Side-chain replacements in a minibinder against Ribonuclease H

The target was Ribonuclease H, with the sequence: MYKVFSDGACKGNPGPAGIGFVIYDDDGEKVYECSTYIGEGTNNIAEYTAVLEAIKVIKQRLTEDTANGNLTGKNEKVIFHLDSELVVRQLNGIYKVKDPTLKKIFFKILEELKGMEYEVVHVPRDQNKVADRLSKRALNVTNSAY

The starting binder had the sequence: NEEIERRALASFEQLLRYMRNRFAHNPKNAELAREIARRAAQQPTPAEKFDYALRQFMIADELDEILEAEEEAQNQ

Predicted complex (target, then binder):
């Protein structure tokens, strides 16, 4: 089982956007983290993009496990944790996605989830601090230089 | 192999749940979602079931937007 925590950050809405995510395994070990600037976006675009990129990383790991003959290894179920109730409800089909730009990312997410056993759950912001820090770090490139 | 097939089938079933949730509030769309699910289940493999369902969902979502836009225009 993998646990993913992700977040997006944006300076303005729209404005410069960053994504952050972290992936933990069943033993609670961090197996991946990402902090990446994604250019111009919105808060919702950043959150969706963070989910999409996390899915791609996990799918690559699942493919490598299969190729190495580790077919009955750790459970491949993935739990995505987000602190946006709106995005969680949209990814669970409760709320419609209407914005054309956001909808393109949304359908790409659904396509990339093919062959993945997953849940999408909401967490309070104070339980998403690592992902939040990673997303904001991507926007403050000059801070990492200091 | 069996684990890959199990995950593919599980992901198909989850997509069907997503579609049911998404279309539950409009009886015409709920009926369409059930028809899509029935036809998708007839596809030969879990991967083909998923691909069929996703493609039909994208079409149904676009049709729903067109119908909503027509209703808004009539109300103006």
């Amino acid at each position: 089982m993998y646990k993913v925590f992700s977040d997006g950050a944006c300076k303005g809405n729209p404005g410069p956007a960053g994504i952050g995510f972290v992936i933990y395994d069943d033993d609670g070990e961090k197996v991946y983290e990402c902090s990446t600037y994604i250019g111009e976006g919105t808060n919702n675009i950043a959150e969706y993009t963070a989910v999409l990129e996390a899915i791609k990383v996990i799918k690559q790991r699942l493919t490598e496990d299969t190729a190495n003959g580790n077919l009955t290894g750790k459970n491949e179920k993935v739990i995505f944790h987000l602190d946006s109730e709106l995005v969680v409800r949209q990814l669970n089909g409760i709320y419609k996605v209407k914005d054309p730009t956001l909808k393109k990312i949304f359908f790409k997410i659904l396509e990339e989830l093919k062959g993945m056993e997953y849940e999408v759950v909401h967490v309070p912001r104070d339980q998403n601090k690592v992902a939040d820090r990673l997303s904001k770090r991507a926007l403050n490139v000059t801070n990492s230089a200091y | 192999n069996e684990e890959i097939e199990r995950r593919a089938l599980a992901s198909f079933e989850q997509l069907l749940r997503y579609m049911r949730n998404r279309f539950a509030h409009n009886p015409k769309n709920a009926e369409l979602a059930r028809e899509i699910a029935r036809r998708a289940a007839q596809q030969p493999t879990p991967a083909e079931k998923f691909d069929y369902a996703l493609r039909q969902f994208m079409i149904a979502d676009e049709l729903d937007e067109i119908l909503e836009a027509e209703e808004e225009a009539q109300n103006q």

All structures and outcomes described here are predictions from a structural model, and none has been verified by measurement.

The first trial made the replacement F50P in the binder's third helix, where phenylalanine had rested against target K114. Relative to the starting design, which served as the first baseline, it was predicted to be severely damaging. The model found no reliable bound arrangement. Proline lacks a backbone amide hydrogen, so it may have disturbed the helix as well as removing the aromatic contact.

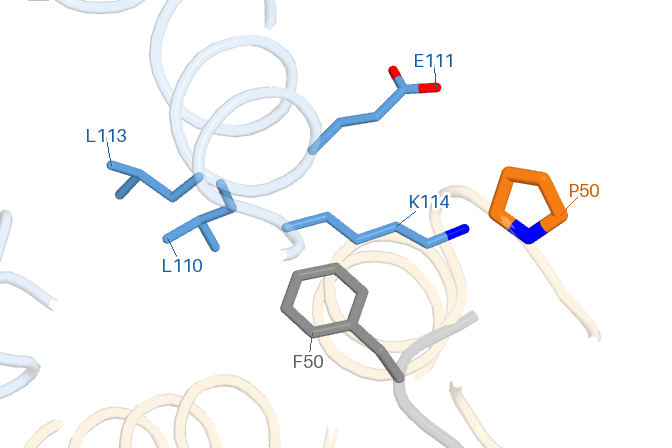
F50P is overlaid on the baseline pose near target L110, E111, L113 and K114, with the old side chain gray, the new one orange and target residues blue. Only one of the repeated predictions is pictured each time, with dashes for its possible hydrogen bonds; a bond that most other predictions lack is treated as absent in the text.

Trial 2 combined N21D and E68D. Binder N21 had hydrogen-bonded to the backbone of target N92 and touched G93, while binder E68 formed a salt bridge with target K96. The pair was predicted to be damaging. D68 kept the bridge, but D21 lost its hydrogen bond, and binder R22 lost a backbone bond to target G93. Aspartate cannot donate a hydrogen bond as asparagine does, which made N21D the likelier cause.

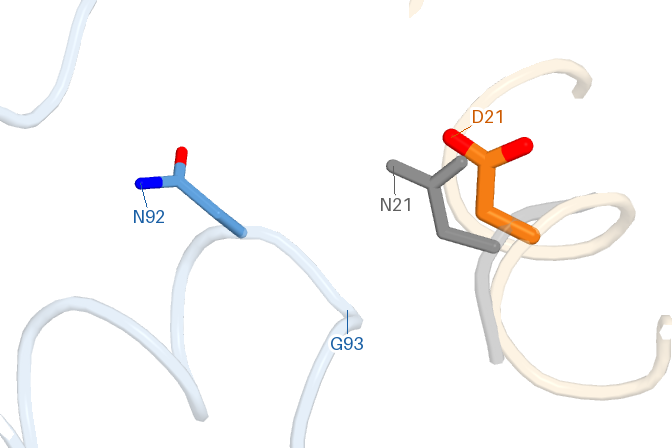
N21D is shown beside target N92 and G93.

In trial 3, A10L changed a first-helix alanine lying against target E117, and F57P changed a third-helix ring lying against target F107 and L110. The predicted effect was highly damaging, and no dependable complex emerged. A proline within the helix was a plausible cause, although the two replacements were not separated.

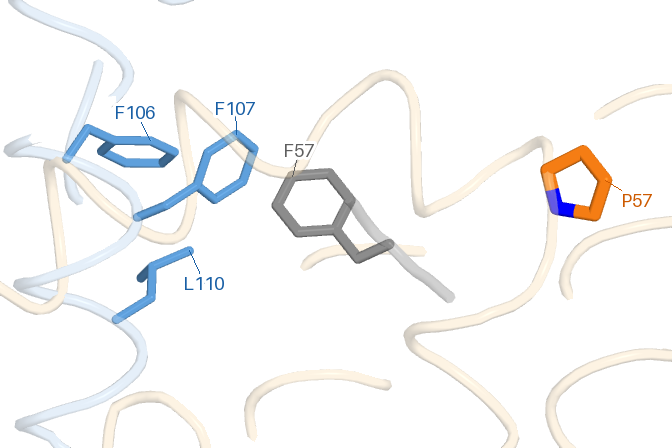
F57P is superimposed on the baseline pose with target F106, F107 and L110.

Trial 4 tested D64Q at a binder aspartate that formed a salt bridge with target K96. This single replacement was predicted to be very damaging. The neutral glutamine scarcely reached the lysine, which gained a bridge to binder E65 instead. A negative charge at position 64 therefore seemed important, and a neighboring acid apparently could not stand in for it.

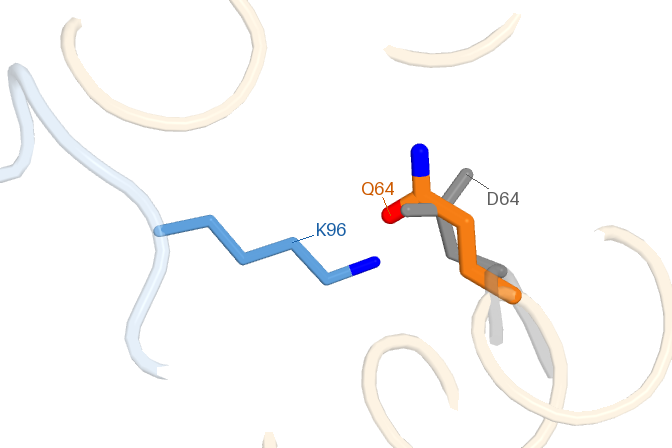
D64Q is shown with target K96.

Trial 5 paired D51T with L54I. Binder D51 had formed a salt bridge with target K114, and binder L54 had nestled against target L110 and E111. The prediction was that these were damaging. I54 retained both neighbors, whereas T51 only grazed the lysine. The lost charge pair was a likely reason, though two beta-branched residues may also have weakened the helix.

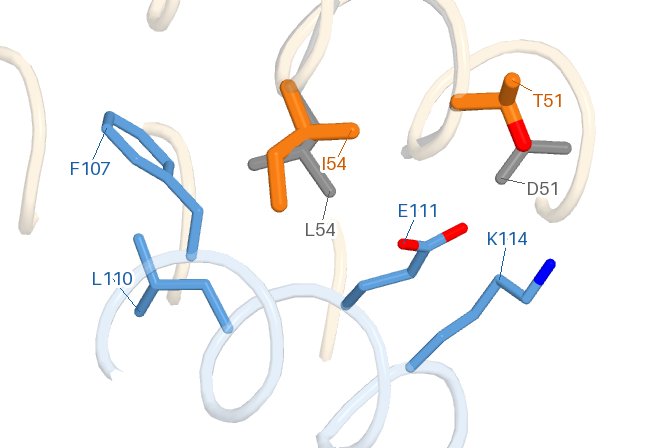
L54I and D51T appear with target F107, L110, E111 and K114.

In trial 6, A47Y enlarged a third-helix residue that had hardly reached target K114. It was predicted to be tolerated, with no clear change, and the baseline was retained. The tyrosine lay against target K114 and G115, so added contact at this spot seemed to bring little net benefit.

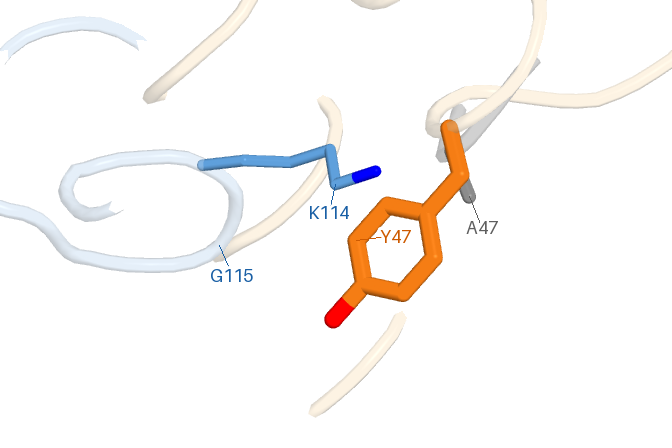
A47Y is shown next to target K114 and G115.

Trial 7 introduced Q14R and E65F. Binder Q14 had touched target Y118 and hydrogen-bonded to its backbone, and binder E65 had formed a salt bridge with target K103. Together they were predicted to be advantageous, and both entered the baseline. R14 stayed against target Y118, bonded to N92 and paired with E119. F65 lay among target K96, V97, K98 and K103, where the hydrocarbon stems of the lysines could plausibly accommodate a ring. This trial alone could not divide the credit.

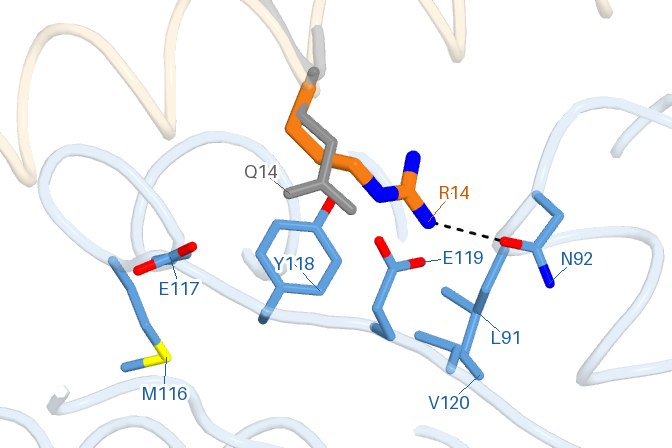
Q14R is shown among target L91, N92, M116, E117, Y118, E119 and V120.

Trial 8 made R22S and L54Y. Binder R22 had leaned on target K96 and shared a backbone hydrogen bond with G93, while binder L54 contacted target L110 and E111. The variant was predicted to be strongly damaging. S22 lost the bond and most of the lysine contact. Y54 left target L110, touching F107 and E111 and bonding to the backbone of F107. Either the shortening at 22 or the added bulk at 54 could have been responsible.

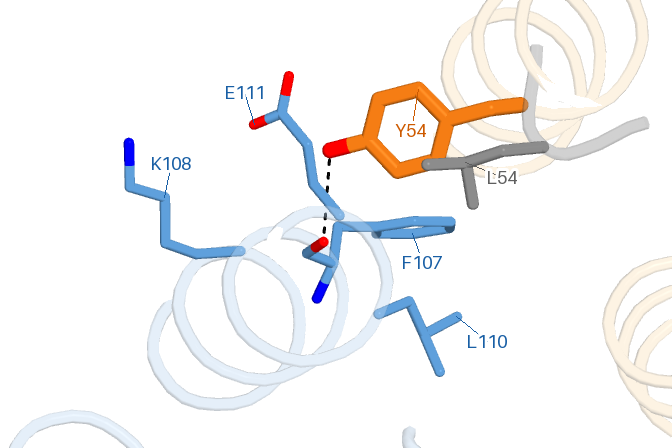
L54Y is shown against target F107, K108, L110 and E111.

In trial 9, E3L changed a binder glutamate at the fringe of target K74 and E76, and N29M changed a second-helix residue with no lasting target contact. This combination was predicted to be advantageous and became the baseline. L3 only brushed target E76, and M29 made no steady contact. Along the first helix, some contacts were gained and others lost. Relief of repulsion from target E76 or a steadier binder fold was conceivable, but the contacts did not settle the cause.

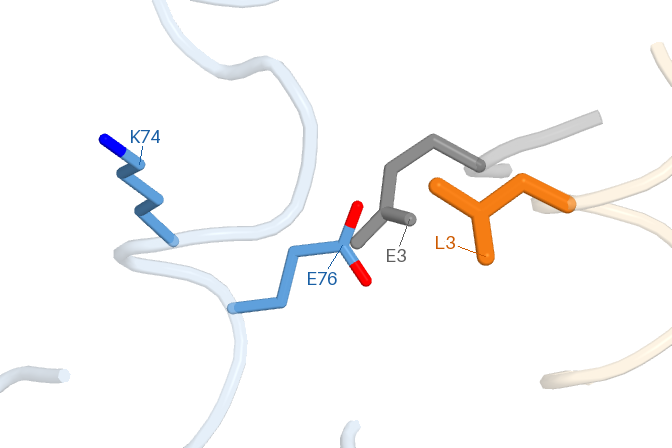
E3L is shown near target K74 and E76.

Trial 10 replaced two binder rings through F50L and F57D. The first had touched target E111 and K114, and the second target F107 and L110. A severely damaging effect was predicted, and the binder could not be placed with confidence. Pressing a carboxylate onto a hydrophobic patch was probably costly, although the loss of F50 may also have contributed.

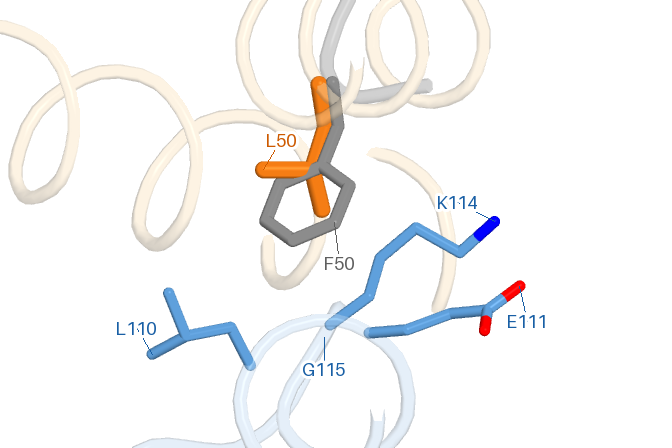
F50L is overlaid on the baseline pose with target L110, E111, K114 and G115.

Trial 11 tested F50I alone, at the same ring beside target E111 and K114. It was predicted to be highly damaging. Isoleucine kept only the lysine contact, and binder R7 lost contact with target G115. Hydrophobic character alone was apparently insufficient here, perhaps because the site needed the reach and flat face of phenylalanine.

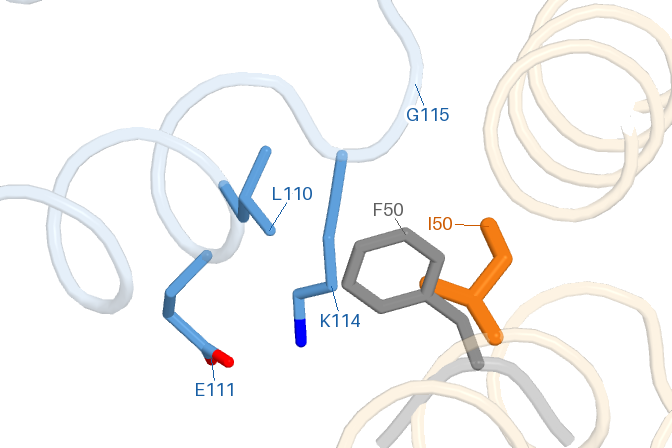
F50I is shown with target L110, E111, K114 and G115.

In trial 12, R14Q restored glutamine where the binder's arginine had by then been touching target Y118 and hydrogen-bonding to both its backbone and its side chain. The reversal was predicted to be advantageous and was carried forward. Q14 kept the packing and the backbone bond, while binder N21 regained its bond to target N92. The smaller amide may have let the first helix settle better. The result also suggested that E65F had supplied the gain in trial 7.

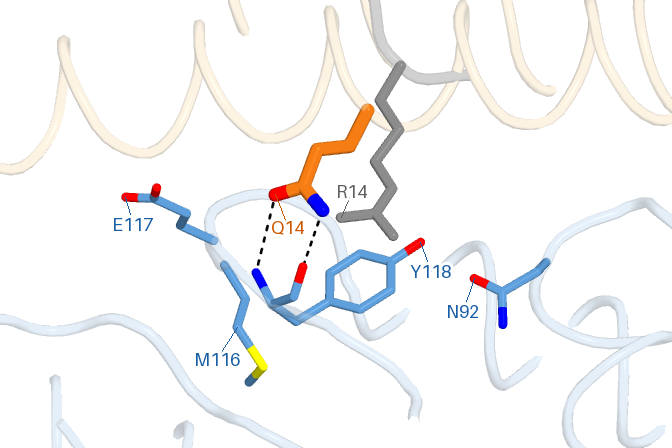
R14Q appears beside target N92, M116, E117 and Y118.

Trial 13 made R22Y, at the binder arginine that bonded through its backbone to target G93 and lay against the like-charged K96. The replacement was predicted to be very damaging. Tyrosine kept both contacts and added target F106, but binder F57 lost its contact with that ring and binder N21 lost its bond to target N92. These disturbances may have outweighed any relief of charge repulsion.

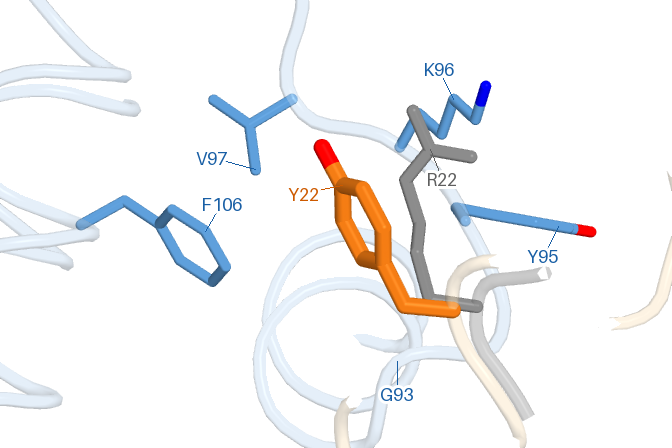
R22Y is shown with target G93, Y95, K96, V97 and F106.

Trial 14 combined Q14I and R22Q, at binder residues that had hydrogen-bonded to the backbones of target Y118 and G93, respectively. The predicted outcome was strongly damaging. Both bonds disappeared, as did the bond from binder N21 to target N92. I14 scarcely met target Y118, though Q22 still touched K96. The first helix seemed to have lost several anchors, with neither replacement separately to blame on this evidence.

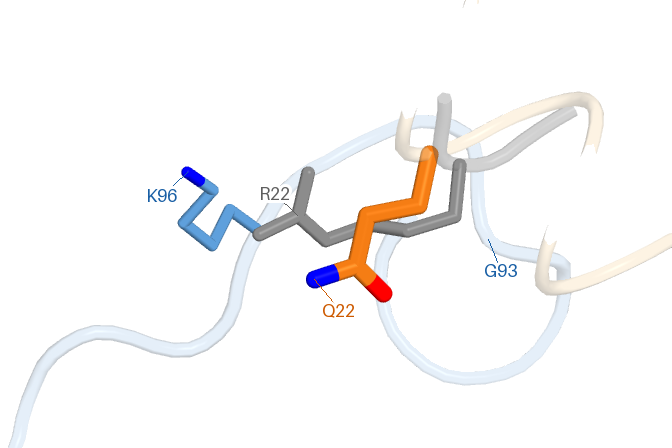
R22Q is shown beside target G93 and K96.

In trial 15, F50I and L54R altered the binder residues resting on target K114 and on target L110 and E111. They were predicted to be severely damaging, and no trustworthy complex was obtained. F50I had already been costly alone, so any further penalty from placing arginine beside target L110 remained uncertain.

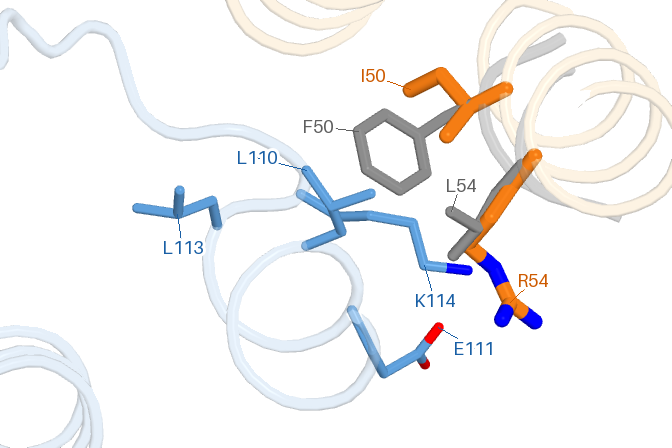
L54R and F50I appear with target L110, E111, L113 and K114.

Trial 16 made F50G and L54F, again at the side chains covering target L110, E111 and K114. This pair was predicted to be highly damaging, and the model gave no reliable placement. Glycine removed the side chain and probably loosened the helix, and a ring one turn farther along evidently did not compensate.

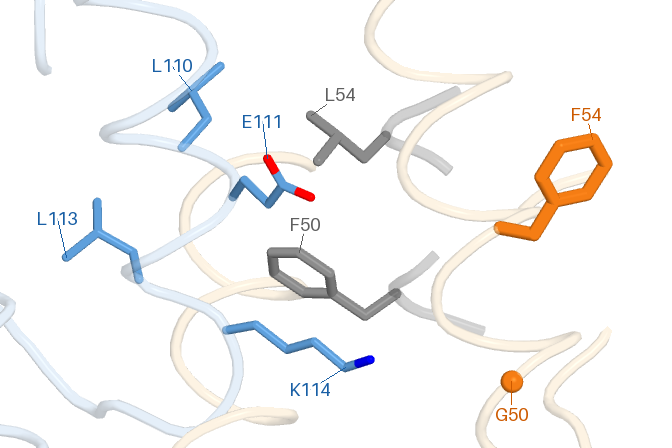
F50G and L54F are superimposed on the baseline pose near target L110, E111, L113 and K114.

Trial 17 applied L3E to a binder leucine that now rested against target L71 and E76. The return to glutamate was predicted to be tolerated, with essentially no change, so the baseline kept leucine. E3 made only glancing contacts, while binder R6 regained a salt bridge with target E117. Position 3 thus appeared permissive, raising the possibility that N29M had mattered in trial 9.

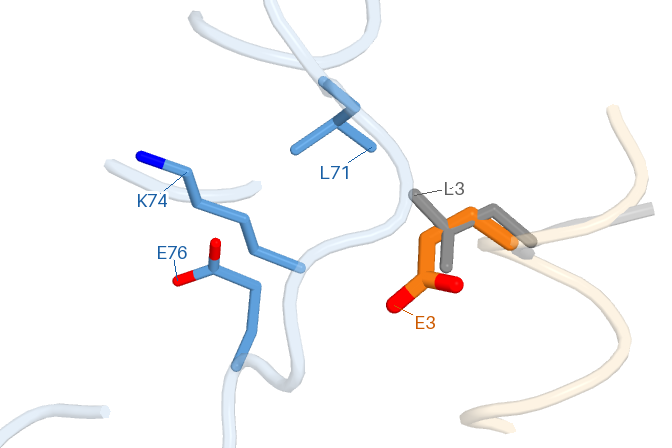
L3E is shown near target L71, K74 and E76.

In trial 18, Q14N shortened the binder amide that touched target Y118 and bonded to its backbone. It was predicted to be tolerated, about level with the baseline, and was not adopted. Asparagine kept the contact without the hydrogen bond, which suggested that this bond was dispensable when a compact amide occupied the site.

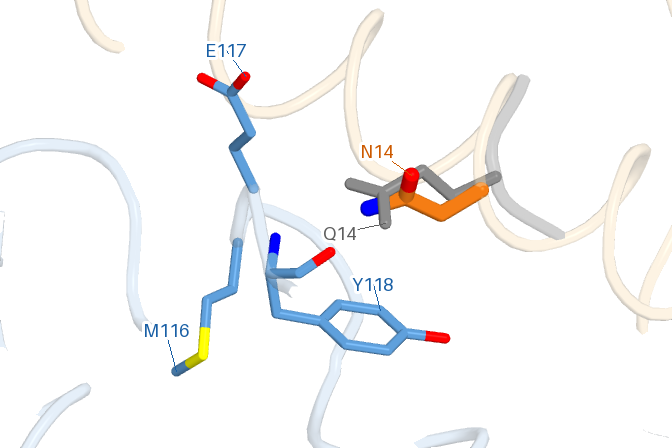
Q14N is shown with target M116, E117 and Y118.

Trial 19 joined R22Y to A53L. Binder R22 had contacted target G93 and K96, whereas A53, in the third helix, had no persistent target partner. The pair was predicted to be very damaging. Y22 kept both contacts, reached target F106 and bonded to the backbone of V97, but binder N21 again lost its bond to target N92. L53 made no steady contact. The resemblance to trial 13 pointed to the tyrosine as the probable cause.

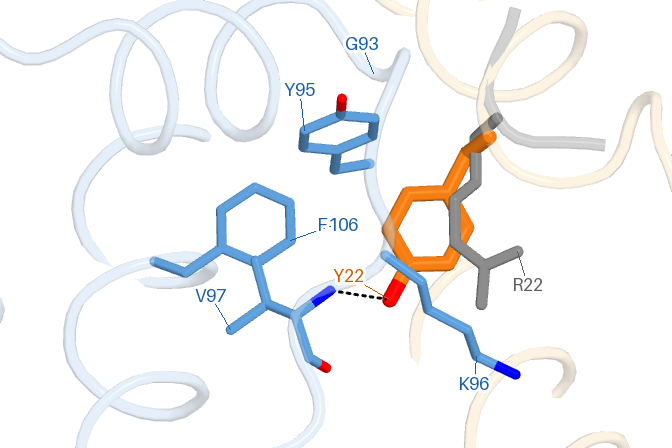
R22Y appears among target G93, Y95, K96, V97 and F106.

The best design overall was the baseline established in trial 12, which differed from the start by E3L, N29M and E65F. Together these replacements were predicted to be strongly advantageous, and the interface was modelled with confidence.

Its sequence was: NELIERRALASFEQLLRYMRNRFAHNPKMAELAREIARRAAQQPTPAEKFDYALRQFMIADELDFILEAEEEAQNQ

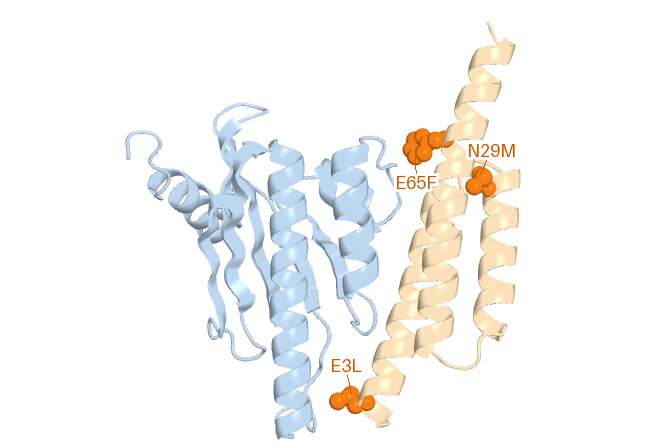
The whole final complex is shown with the target pale blue, the binder pale orange and the side chains that differ from the start as orange spheres.

For this target, the predictions favored a third helix that laid hydrophobic F50, L54, F57 and M58 along the target surface running from F106 to K114, with phenylalanine in particular at position 50. They favored binder acids at 51, 61, 64 and 68 opposite target K114, K103 and K96, the clearest evidence being for D64. Position 65 was the exception, where an aromatic ring against the lysine stems appeared preferable to a salt bridge.

On the binder's first helix, the predictions favored a neutral amide at 14 beside target Y118, asparagine at 21 for the backbone of target N92, and arginine at 22 despite the nearby target K96. Binder Y18 also sat against this region but was never varied, while positions 3 and 47 allowed some latitude. The changes to avoid were proline or glycine in the contacting part of the third helix, charges on its hydrophobic face, loss of the acid at 64, and replacements that gained contacts of their own while displacing those of their neighbors.